User: What surface does this minibinder cover on its target, a bacterial RidA family protein?

Target: MQRRHAVRWTTHALLALMVTAPPLRAQERPFVYVSNLTGTTAGGRALTTIGDQTAEALDRLGAALRQRGLEYRHVVTVNVFLKDARHFPDMNTVYRRYFQTDLPTRATAEVDLPDPDALIQVSAVAARGAKQVITPPNLAAPALPYSWGIKVGNTLFISGATSRSPDNYEPVLGDVPAQTRRVLGNVGLVLKAAGMDHKDLTSCHVYLDDPRRFAAMNQAYAEFVPAEDPPARATVRAGLMNAAFDVEIQCVAEASPNRKVVIGEGQQRSRAPLSPAISTGDRLYLSGMLSAGPDVAAQTKSTLDNLLGTLKAASMDFTNVVDTWVYVTDIRQWEAIKKVLDETLPAGRPEPTVIGTPLMGSNFLVEIQMVAER

Starting binder: KFPFPPAEGVEDLEAYERLKNEFKELYDEYEERGPPGLSEEDYDDWMELFDEINEVYVELKALNPNTPELFFQY

Model: Mostly loops, around target residues P211–F214, S270–P276, M289–P294 and M360–F364. The binder covers them with its second helix, the preceding loop and its tail, where L70, F72 and Y74 pair backbone to backbone with target A292, L290 and T235. All structures and outcomes here are computed predictions, untested by experiment.

User: Rank L70T against the start: which binds more strongly?

Model: The start is predicted to bind more strongly. In the tail, threonine still touches target A292 and adds hydrogen bonds to S291 and N306, but leucine's backbone pairing with A292 is gone. That pairing may matter more than extra polar contacts.

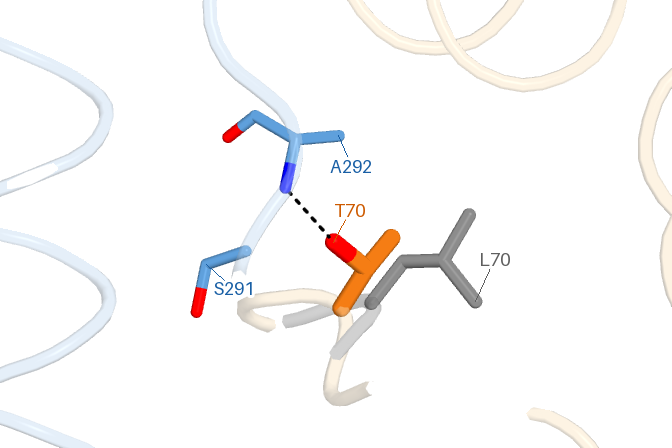
L70T beside target S291 and A292, with the old side chain gray, the new one orange and target residues blue. In every panel, a dashed line is a polar contact in that particular model; a bond that most other predictions lack is treated as absent in the text.

User: Describe the predicted consequence of D51T+F71L.

Model: Decline. On the second helix, threonine bonds to target S362 and N363 but loses aspartate's hydrogen bonds to their backbone. In the tail, leucine keeps phenylalanine's contacts except target S291. Either edit could be responsible.

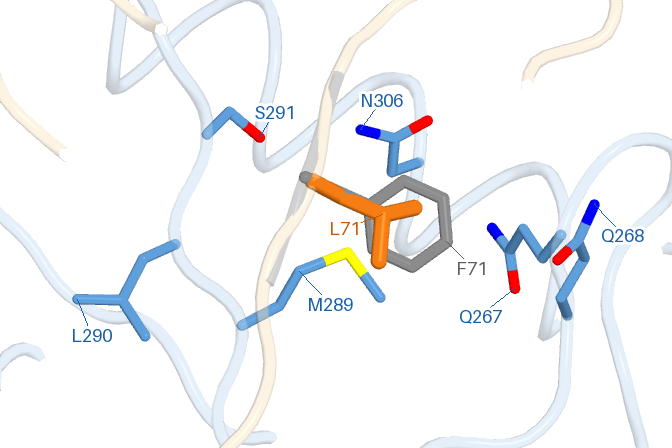
F71L among target Q267, M289, S291 and N306.

User: How does Y74F fare against the running best?

Model: About equally in the predictions, so it is not kept. Either ring at the binder's tip rests against target F214, L290 and M360, suggesting that this hydrophobic patch has little use for the hydroxyl.

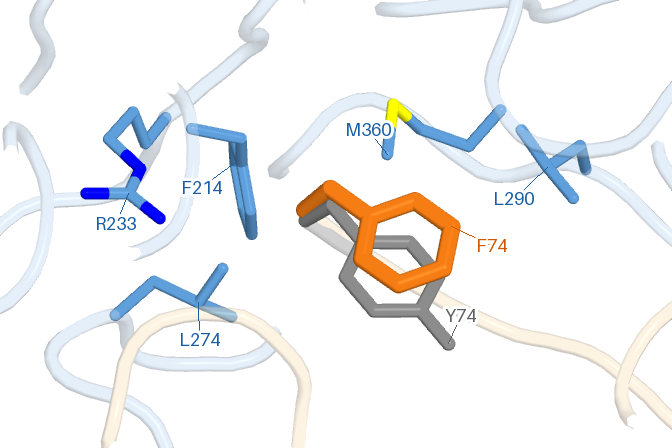
Y74F near target F214, L290 and M360.

User: In which direction does E31L+F50Y+E55H+L70Y push binding?

Model: Sharply downward, as modelled. Leucine 31 in the first helix adds contacts with target Q268 and S270. On the second helix, however, tyrosine 50 loses target M360 and G361, and histidine 55 loses the hydrogen bond to N363. Tyrosine 70 gives up the backbone pairing with target A292, echoing L70T, though the blame cannot be divided.

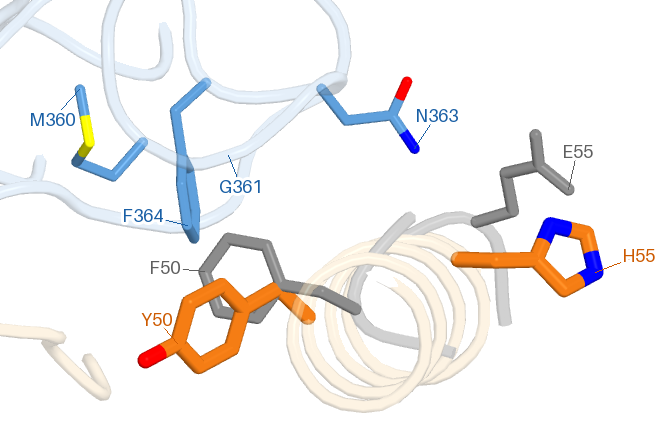
F50Y+E55H beside target M360, G361, N363 and F364.

User: Is N54Y an upgrade?

Model: No, it's a predicted downgrade. This second-helix position keeps its contacts with target A292, G293 and F364 and adds N363. Elsewhere, binder D44 loses its salt bridge to target R212, and binder M47 leaves target M360. The bulky ring may shift the helix.

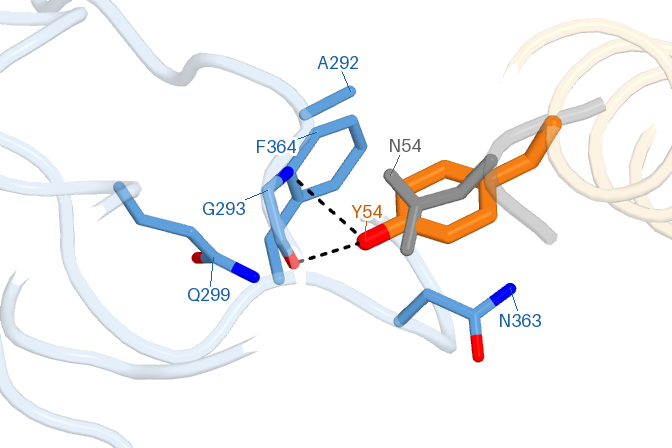
N54Y among target A292, G293, N363 and F364.

User: Which binds more strongly, L38D+N54V or the running best?

Model: The running best, by prediction. In the binder's loop, aspartate trades leucine's contact with target R271 for a salt bridge to R213. Valine touches only target N363, losing A292, F364 and the hydrogen bond to G293, which its side chain cannot make. That loss is a plausible cause, but neither edit is isolated.

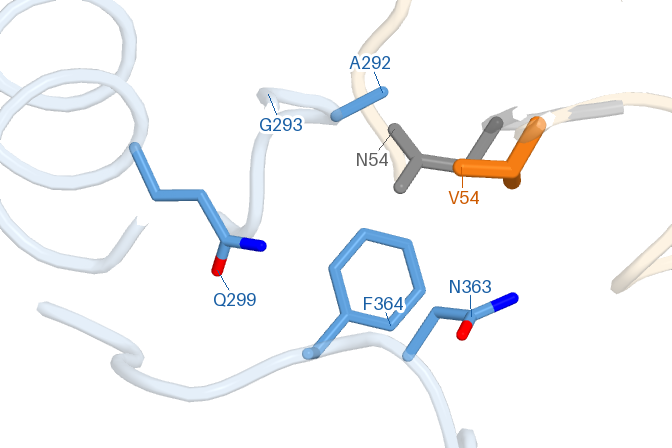
N54V near target A292, G293, N363 and F364.

User: What is the computed effect of E32Y+G37Y?

Model: Decline. Position 32, in the first helix, only grazes target R271 either way, while tyrosine 37 in the loop settles against it. Binder P36 loses target F214, and binder E55 its bond to target N363. The loop may need glycine's flexibility, though this pair cannot establish that.

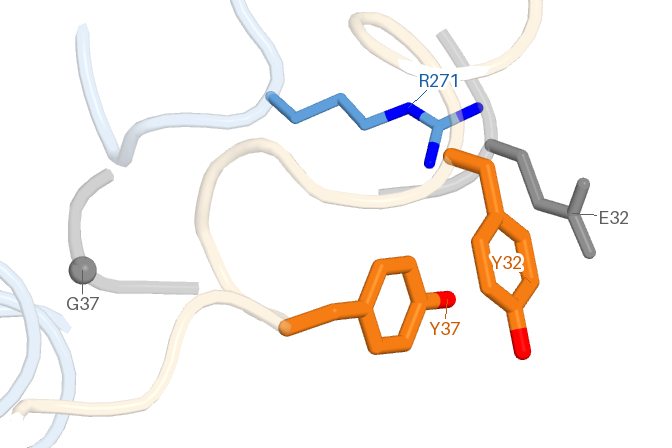
E32Y+G37Y beside target R271, with the old binder laid onto the new pose.

User: Briefly, how does V58I fare?

Model: It is predicted to fare worse. Both side chains meet target G293 and P294 from the second helix, but with isoleucine, binder D51 and N54 lose packing against target S362 and F364, respectively. Perhaps the extra methyl nudges the helix.

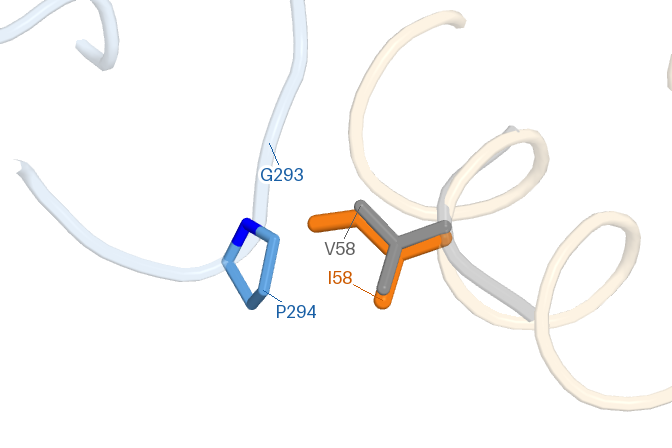
V58I beside target G293 and P294.

User: Which way does F72Y move binding?

Model: Downward, in the prediction. This tail residue retains its backbone pairing with target L290 and its contact with F364, so its own contacts don't explain the drop.

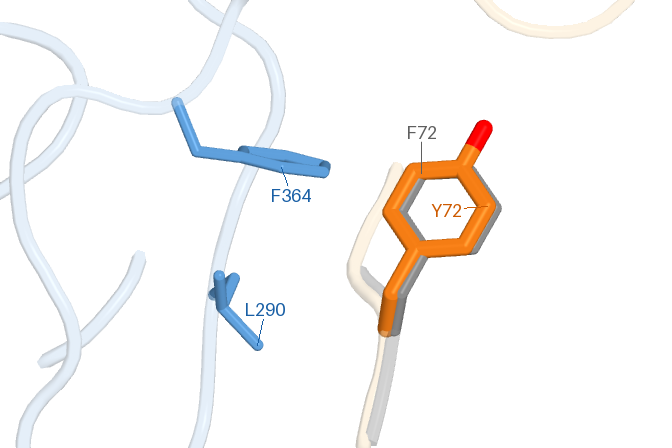
F72Y near target L290 and F364.

User: Is E40Y an upgrade over the running best?

Model: No, it's a predicted sideways move and is not kept. Early in the second helix, glutamate has no steady partner, whereas tyrosine lies against target R212 and R213 and hydrogen-bonds to D210 and R213. Added contacts need not improve a design.

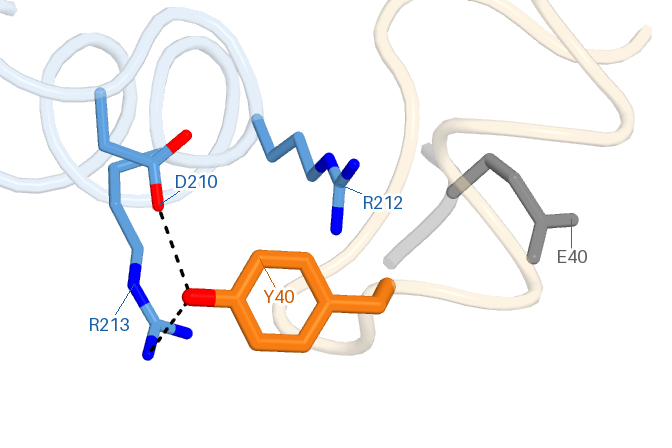
E40Y beside target D210, R212 and R213, with the old binder overlaid on the new pose.

User: Rank M47Y against the running best.

Model: The running best, still the start, is modelled as stronger. Midway along the second helix, tyrosine keeps target G361 and swaps M360 for S362, while binder D44 loses its salt bridge to target R212. The ring may be too large to sit beside this loop.

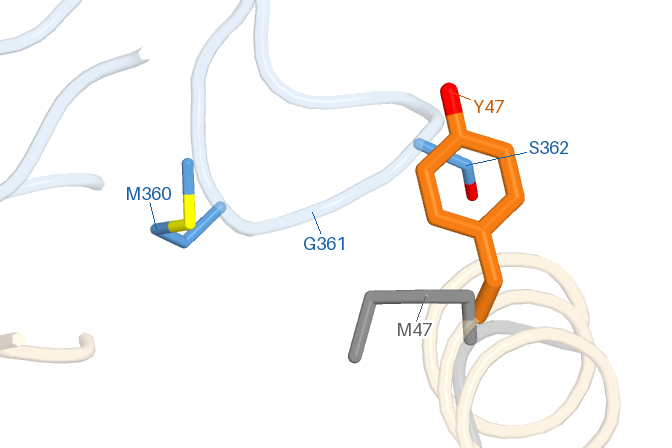
M47Y next to target M360, G361 and S362.

User: Give a verdict on the predicted effect of P35L+F71H.

Model: Improvement. This mutant becomes the running best. In the binder's loop, leucine keeps target A272 and exchanges R271 for N218. In the tail, histidine keeps target Q267, M289 and N306 but loses packing against S291. A polar ring may suit those largely polar neighbours, or leucine may reach further than proline; neither earns the credit alone.

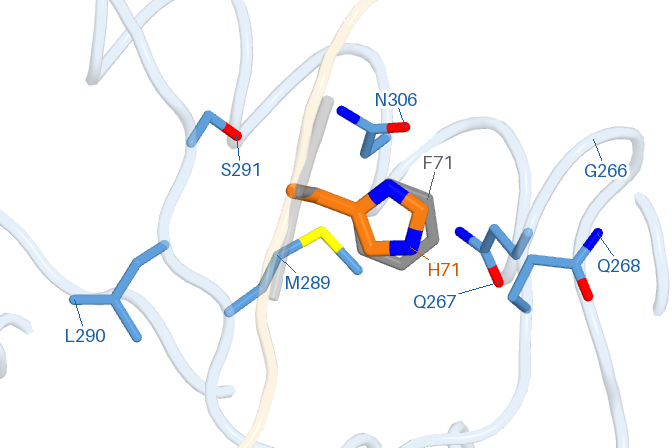
F71H among target Q267, M289, S291 and N306.

User: In which direction does M47D push binding?

Model: Upward, as predicted against the new running best, so it joins P35L+F71H. Aspartate gives up target M360 but hydrogen-bonds to both the backbone and side chain of S362, which binder D51 releases. Binder Y43 and H71 gain bonds to target G361 and N306, respectively. A short carboxylate seems to fit this loop's donors better than methionine or tyrosine.

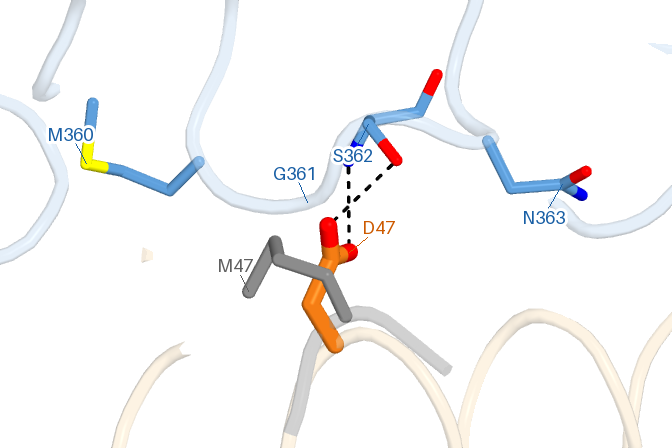
M47D beside target M360, G361, S362 and N363.

User: Is A7P+E40P+F50L+Y74F an upgrade?

Model: Yes, it's a predicted upgrade, and all four edits are kept. Loop position 7 has no steady target contact either way. In the running best, binder E40 now forms salt bridges with target R212 and R213 but sits near the like-charged D210; proline keeps the packing without the charge and may suit the helix's start. Leucine 50 only brushes target F364, where phenylalanine packed, and binder W46 moves from target M360 to F214. Y74F preserves its contacts and is about neutral alone on the starting design. The gain cannot be assigned to one edit.

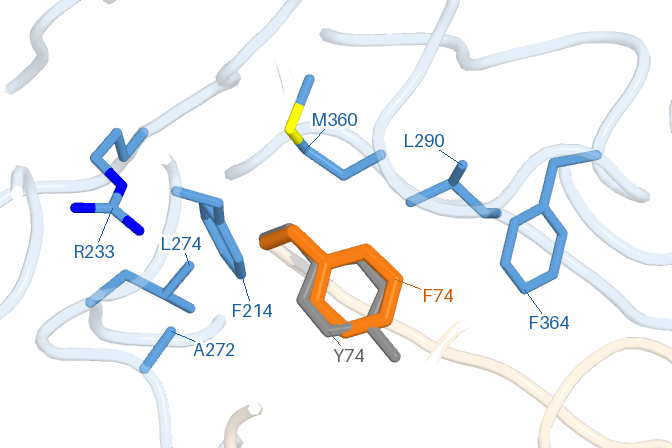
Y74F among target F214, R233, L290, M360 and F364.

User: Which design is best overall?

Model: The one carrying A7P+P35L+E40P+M47D+F50L+F71H+Y74F. It is predicted to bind far better than the start, with a confidently modelled interface.

Its sequence: KFPFPPPEGVEDLEAYERLKNEFKELYDEYEERGLPGLSPEDYDDWDELLDEINEVYVELKALNPNTPELHFQF

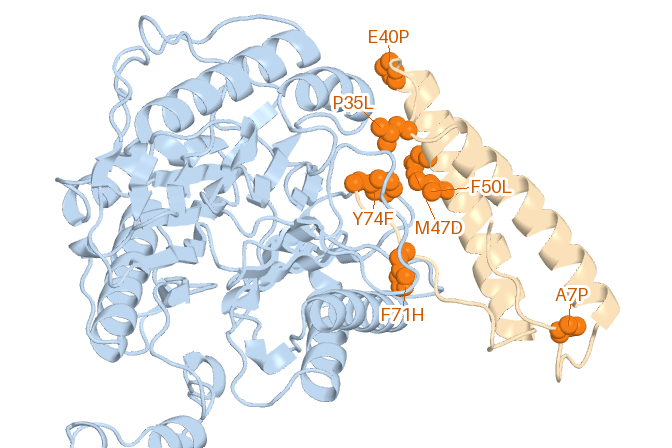
The final complex, with the target pale blue, the binder pale orange and side chains that differ from the start as orange spheres.

User: What does this target want from a binder?

Model: The predictions favor a tail whose L70 and F72 pair with the backbone of target A292 and L290, with phenylalanine at 72 against target F364 and either phenylalanine or tyrosine at 74 against F214, L290 and M360. On the second helix, they favor aspartate at 47 for target S362, asparagine at 54 for the G293 backbone and compact valine at 58 beside P294. Binder L35, P40, L50 and H71 are supported only in combination with other edits.

They disfavor added bulk at binder positions 47, 54 and 58, a hydroxyl on ring 72, and replacements at 70 that break the backbone pairing, even when new contacts appear in exchange.